# Side-chain substitutions in a minibinder against a Parabacteroides BACON domain-containing protein

The target is a BACON domain-containing protein from Parabacteroides.

Target sequence: MKKLHIFLIVLPLLLSPACHKVDYTTVGSFKFEKEVINLDSRQQEVEVKANRDHWQMAVGDENGNRVEGDTINMKWYTLIKKDKGASLLIKVSSNNGEERSFAIGFRSSDLYIGMIVNQKGIE

Starting binder sequence: NGNGSPAERKAGKERFKKALDRFKADPRSRKLYEELMKALDEAQKANGPNDKEILLTRADTFILLGDQ

Co-folded model of the target and the binder:
């Protein structure tokens, strides 16, 4: 019954035959090692590790439509799930204009987090 | 670069936060999604295209659409 995981406070450890404890502070957590990425204006790539490998990502296109997948190609950035989800590769093109930014939505099970990427311009 | 006064920027943010709360309560509603996106677009006009709170709210909205 799926309600058993609702009892994260009370029951999961009671069913374990081992003396070892599950660390409740890490159960239900979903994080990247950085969730704010600040880049200079150059073409570059950054790889950011996640603490889980089972997650989905989405962004919006210029028309406000959802774009999802393990590889997302946008006008000035590309997102690639690497190492079977252990990390995210973020590629950005050179920025010859003003500062620009985008955000990525992530979900792992019922956990939702965001990431923001800021790229400096030359102006 | 937003075109809004401080009051317009704040009011825009209050409006999309209310729309977001409604959308989270019923994320399969196309109507609530469209209302949220309109509120975000209006807030962006006042606050600018790089406002972090607006950008993160858009991303949360897109990932919450999971079954769409």

All structures and binding effects described here come from computation rather than experiment.

## 1. Proline in place of Leu64

The starting design is the initial baseline, and its Leu64, in helix 3, rests against target Tyr112. With proline in place of Leu64, the variant scores far below the baseline. No reliable bound arrangement emerges. Proline lacks a backbone amide hydrogen and probably disrupts the helix.

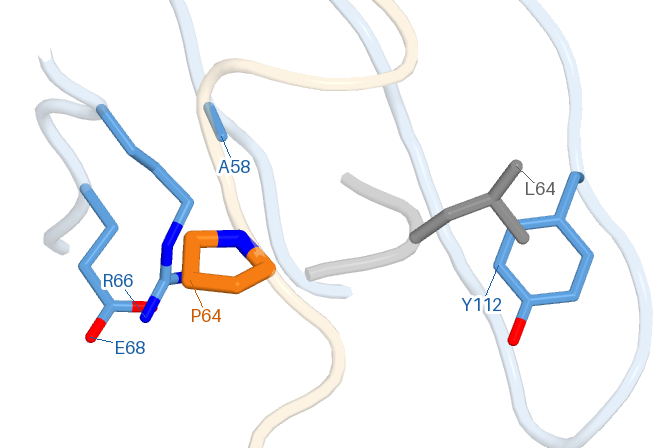
Proline (orange) in place of Leu64 (gray), overlaid on the baseline pose, with target residues including Arg66 and Tyr112 in blue. Only one of the repeated predictions is pictured each time, with dashes for its possible hydrogen bonds; the description keeps to bonds found in a majority of the models.

## 2. Phenylalanine in place of Leu56

Binder Leu56, also in helix 3, contacts target Gly114 and Ile116. Phenylalanine in its place is expected to reduce affinity. The ring keeps both partners and adds target Met115, but the binder shifts and its Asn50 stops packing against target Ser101. The extra bulk seems to fit only at a cost elsewhere.

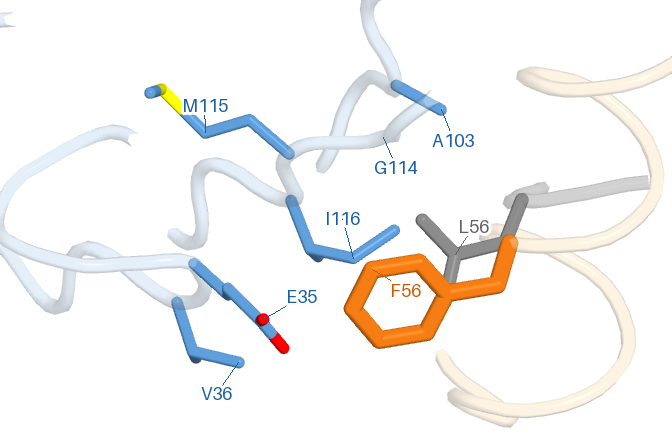
Phenylalanine in place of Leu56, with target Gly114, Met115 and Ile116.

## 3. Asparagine in place of Asp60

Asp60, in the binder's third helix, has no persistent target contact. With asparagine in its place, the variant scores level with the baseline and is not retained. The amide only grazes target Phe7 and Tyr112, and removing the charge apparently achieves little by itself.

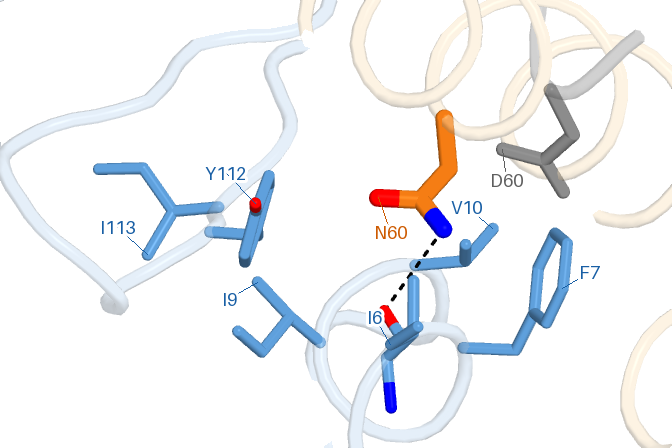
Asparagine in place of Asp60, with target Phe7, Tyr112 and Ile113.

## 4. Valine in place of Leu56

This variant has valine in place of Leu56, the binder residue lying against target Gly114 and Ile116. It scores below the baseline. Valine only just reaches target Ala103 and Ile116, while binder Asn50 and Leu55 lose packing against target Ser101 and Ile116, respectively. A shorter side chain probably loosens the whole patch.

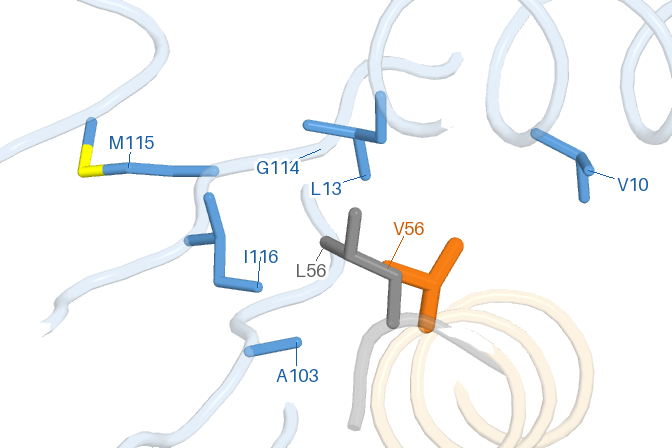
Valine in place of Leu56, with target Ala103, Gly114 and Ile116.

## 5. Valine in place of Lys52

Binder Lys52, early in helix 3, leans on target Ile116. Putting valine in its place is expected to reduce affinity sharply. The complex can no longer be modelled with confidence, so contacts offer no explanation. Lysine's reach, its charge or its greater preference for helices could each matter.

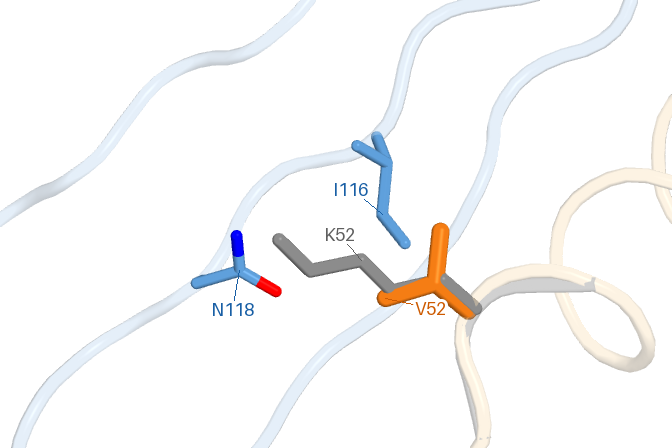
Valine in place of Lys52, overlaid on the baseline pose, with target Ile116 and Asn118.

## 6. Tryptophan in place of Phe62

From helix 3, binder Phe62 covers target Val59, Gly60, Gly64 and Arg66. Tryptophan in its place leaves predicted affinity essentially unchanged, and phenylalanine stays. The new residue lies against target Val59, Gly60 and Arg66, hydrogen-bonds to the backbone of Gly64, and bonds through its own backbone to Arg66. These hydrogen bonds may merely repay the cost of displacing water.

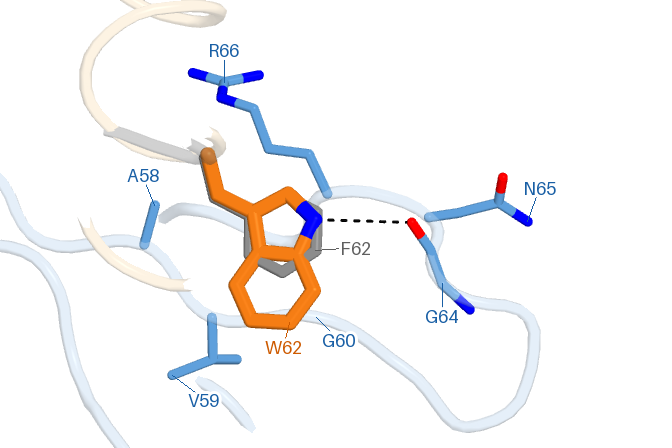
Tryptophan in place of Phe62, with target Val59, Gly60, Gly64 and Arg66.

## 7. Asparagine in place of Phe62

Asparagine in place of Phe62 puts a small polar group where the ring meets target Val59, Gly60, Gly64 and Arg66. The variant scores below the baseline. Only the contact with Arg66 survives, which suggests that this glycine-rich surface is better covered by a broad aromatic face.

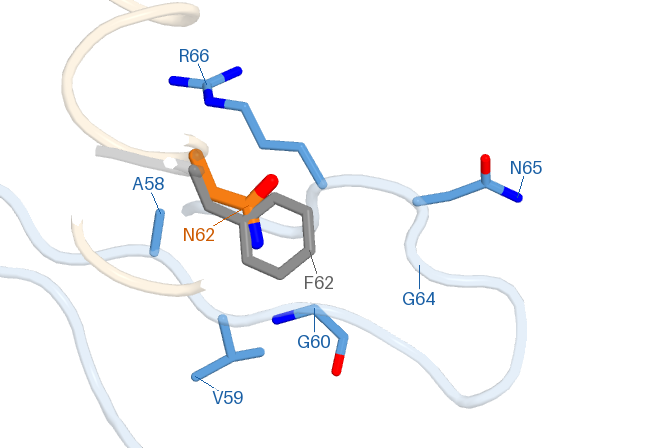
Asparagine in place of Phe62, with target Val59, Gly60, Gly64 and Arg66.

## 8. Phenylalanine in place of Asp60

Here the binder carries phenylalanine in place of Asp60, which has no lasting partner on the target. The substitution is expected to enhance affinity, and the variant becomes the baseline. Phe60 settles against target Tyr112. Since asparagine makes no real difference here, the gain probably comes from aromatic packing more than from losing the charge.

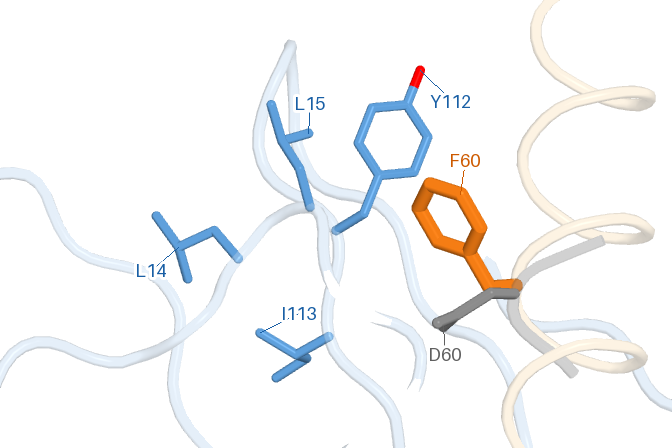
Phenylalanine in place of Asp60, with target Tyr112 and Ile113.

## 9. Tyrosine in place of Ile63

In the new baseline, Ile63 of helix 3 sits among target Gln56, Met57, Ala58, Gly105, Phe106, Arg107 and Tyr112. The variant with tyrosine in its place scores far below the baseline. Tyrosine keeps these neighbours and hydrogen-bonds to the backbone of target Met57 and Ala58, but binder Asp67 loses its packing against target Arg107 and its hydrogen bond to target Tyr112. Accommodating the hydroxyl may cost more than its bonds return.

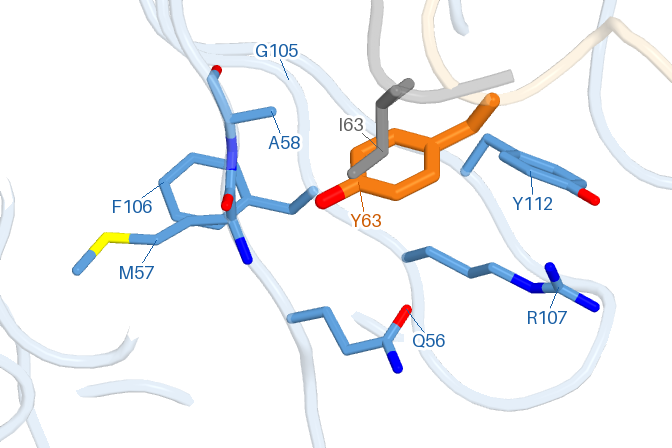
Tyrosine in place of Ile63, with target Met57, Ala58, Arg107 and Tyr112.

## 10. Isoleucine in place of Leu64

Isoleucine in place of Leu64 moves the branch point of a binder side chain that touches target Tyr112. Predicted affinity is about the same, so leucine is kept. Isoleucine merely brushes the tyrosine, suggesting that close packing at this position contributes little.

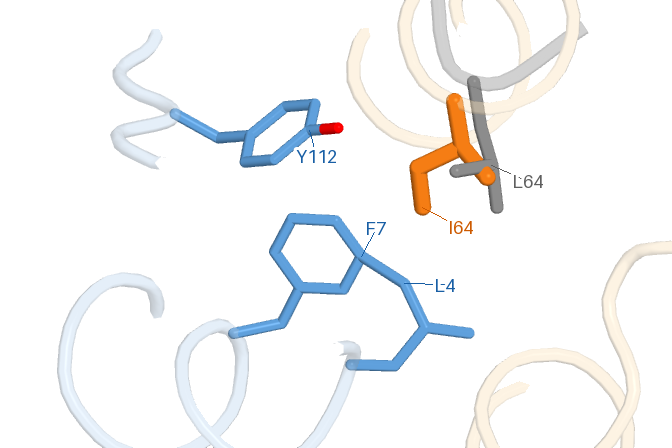
Isoleucine in place of Leu64, with target Leu4, Phe7 and Tyr112.

## 11. Glutamate in place of Leu56

Binder Leu56 now contacts target Ala103 as well as Gly114 and Ile116. Glutamate in its place is expected to reduce affinity greatly. Of those partners only Ile116 remains, the binder moves, and its Leu55 parts from target Ser101. A carboxylate is probably costly to strip of water on this nonpolar patch.

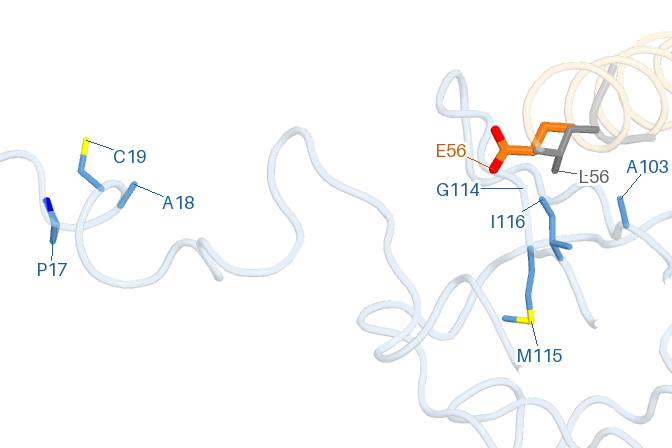
Glutamate in place of Leu56, with target Ala103, Gly114 and Ile116.

## 12. Phenylalanine in place of Ala59

Binder Ala59, midway along helix 3, fits against target Ala103 and Ile104. With phenylalanine in its place, the design scores far below the baseline, and its placement on the target becomes uncertain. The helix likely approaches the target strand too closely here to admit a ring.

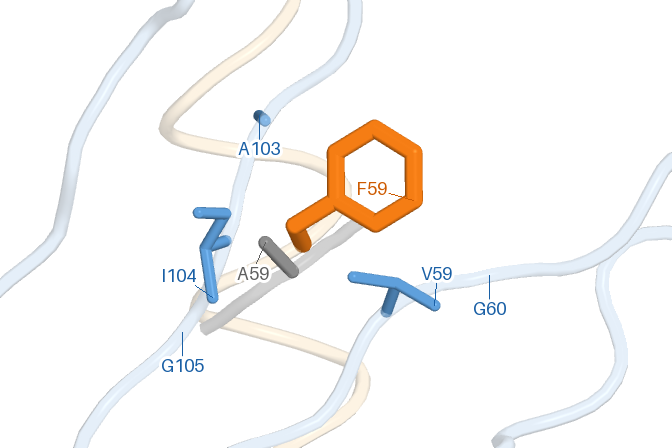
Phenylalanine in place of Ala59, with target Ala103, Ile104 and Gly105.

## 13. Tryptophan in place of Thr57

Thr57 belongs to the binder's third helix but does not consistently touch the target. Tryptophan in its place is expected to reduce affinity markedly. It finds no stable partner either, although binder Phe60 gains contacts with target Ile113 and Gly114. The contacts do not account for the loss.

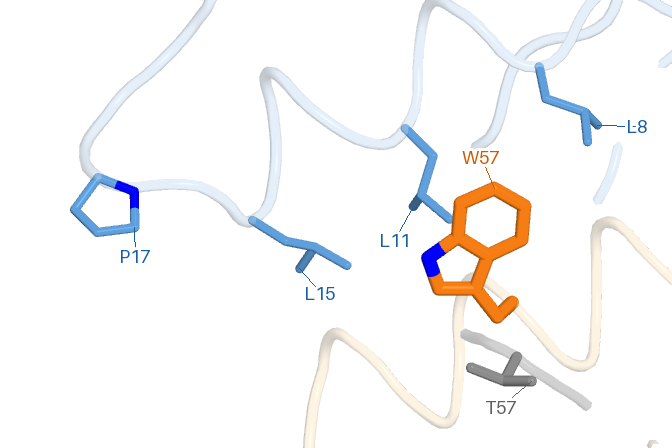
Tryptophan in place of Thr57, with target Leu8, Leu11, Leu15 and Pro17.

## 14. Methionine in place of Leu55

Binder Leu55, in helix 3, meets target Ser101 and Ile116. Methionine in its place scores on a par with the baseline and is not carried forward. It keeps both contacts and reaches target Phe102 as the binder repositions. Either hydrophobic side chain appears adequate here.

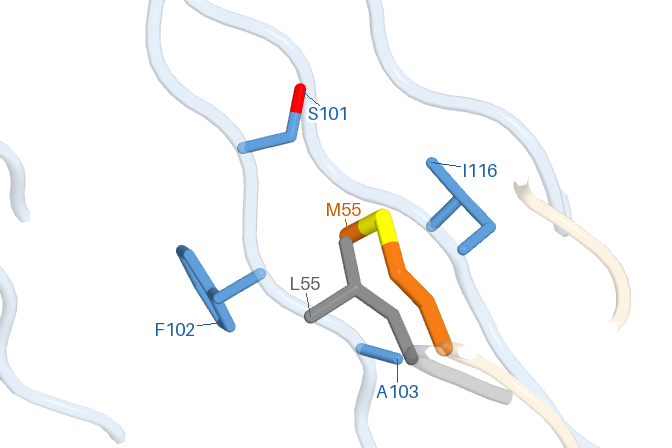
Methionine in place of Leu55, with target Ser101, Phe102 and Ile116.

## 15. Alanine in place of Leu56

Alanine in place of Leu56 leaves a methyl group where leucine spans target Ala103, Gly114 and Ile116. This variant scores far below the baseline. Alanine holds no regular contact, the pose changes, and binder Leu55, Phe62 and Ile63 lose packing against target Ser101, Arg66 and Gln56, respectively. Together with the other substitutions here, this suggests that leucine's size and hydrophobicity help seat the entire helix.

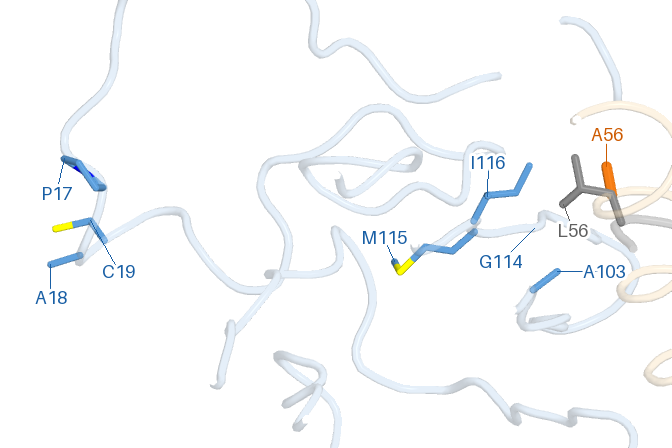
Alanine in place of Leu56, with target Ala103, Gly114 and Ile116.

## 16. Phenylalanine in place of Ile63

Phenylalanine in place of Ile63 brings a ring to the site lined by target Gln56 to Ala58, Gly105 to Arg107, and Tyr112. The variant roughly matches the baseline, which stands. The ring keeps these contacts in a shifted pose. Binder Leu55 and Phe60 gain target Phe102 and Ile113, respectively, but binder Ala59 loses target Ile104, and binder Asp67 loses its packing and salt bridge with target Arg107. These changes may cancel, and the comparison points to the hydroxyl as tyrosine's likely liability.

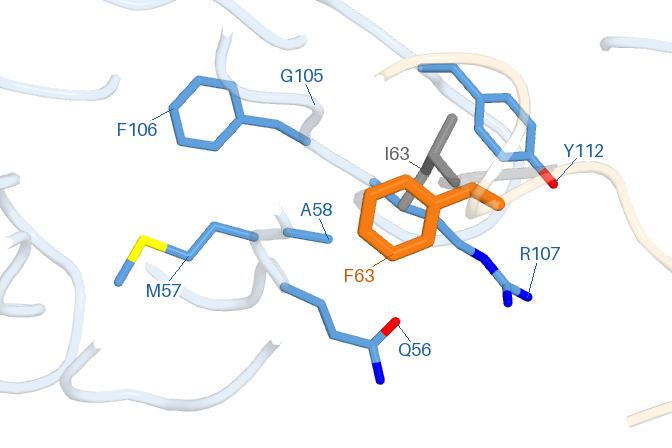
Phenylalanine in place of Ile63, with the baseline binder overlaid on the new pose beside target Met57, Phe106, Arg107 and Tyr112.

## 17. Methionine in place of Ile63

Methionine in place of Ile63 sets an unbranched chain in the same site, around target Met57, Phe106 and Tyr112. The variant scores above the baseline and replaces it. The binder shifts, yet methionine touches the same target residues as isoleucine, so the contacts alone do not explain the gain. Its flexibility may allow a closer fit.

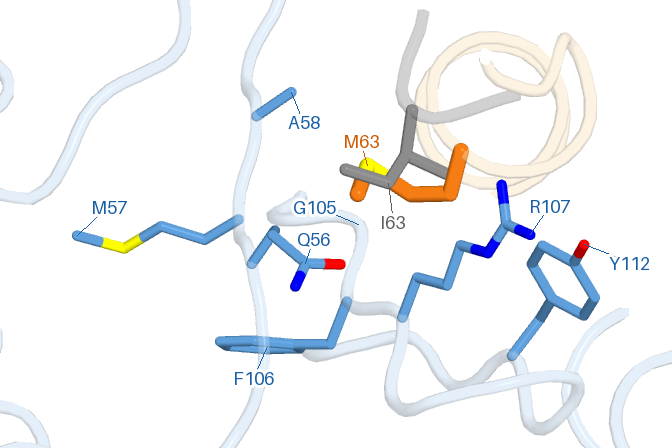
Methionine in place of Ile63, with target Met57, Phe106, Arg107 and Tyr112.

## 18. Glutamate in place of Gly66

Binder Gly66, in the loop after helix 3, makes only glancing contact with target Arg107. Glutamate in its place is expected to enhance affinity and is retained. It forms no persistent target contact, leaving the cause unclear. A less flexible loop or long-range attraction to the target's arginines could contribute.

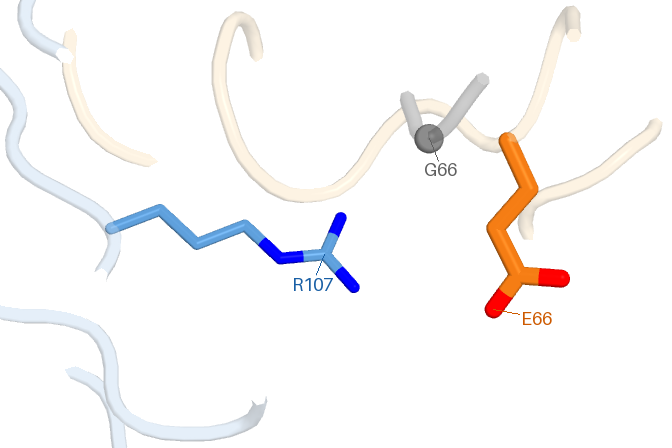
Glutamate in place of Gly66, with target Arg107.

## The final design and what the predictions favor

The best design combines phenylalanine in place of Asp60, methionine in place of Ile63 and glutamate in place of Gly66. It scores far above the starting design, and its interface is modelled with confidence.

Final binder sequence: NGNGSPAERKAGKERFKKALDRFKADPRSRKLYEELMKALDEAQKANGPNDKEILLTRAFTFMLLEDQ

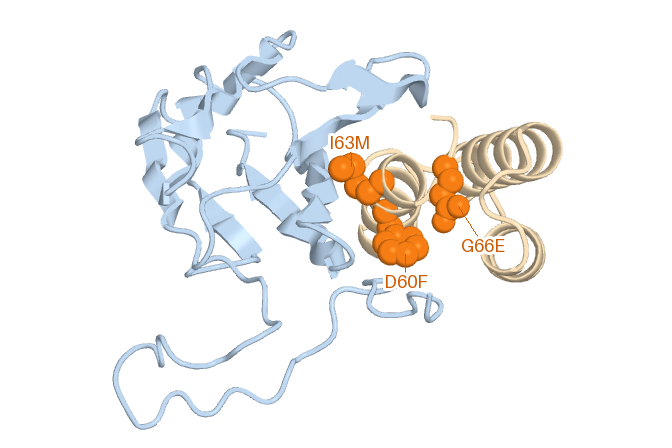
The final complex, with the target in pale blue, the binder in pale orange and the substituted side chains as orange spheres.

The predictions favor a binder helix that lays a largely hydrophobic face across the target's strands. Near target Ile116, they favor lysine at binder position 52, leucine or methionine at 55, and leucine at 56, where smaller, larger and charged replacements all score lower. Position 59 appears to need a small side chain against target Ala103 and Ile104. Aromatic rings suit position 60, beside target Tyr112, and position 62, over target Val59, Gly60 and Arg66. Methionine is the best residue tried at 63, while 64 accepts leucine or isoleucine.

In the final model, the flanking loops supply polar contacts: binder Asn50 hydrogen-bonds to the backbone of target Glu99 and Ser101, and binder Asp67 forms a salt bridge with target Arg66, though neither is tested by substitution. Glutamate is favored over glycine at binder position 66.

Besides replacements of Leu56, the predictions argue against valine at 52, a bulky ring at 57 or 59, asparagine at 62, tyrosine at 63 and proline at 64. Additional contacts or hydrogen bonds do not reliably enhance predicted affinity, so each substitution is best judged by its effect on the whole interface.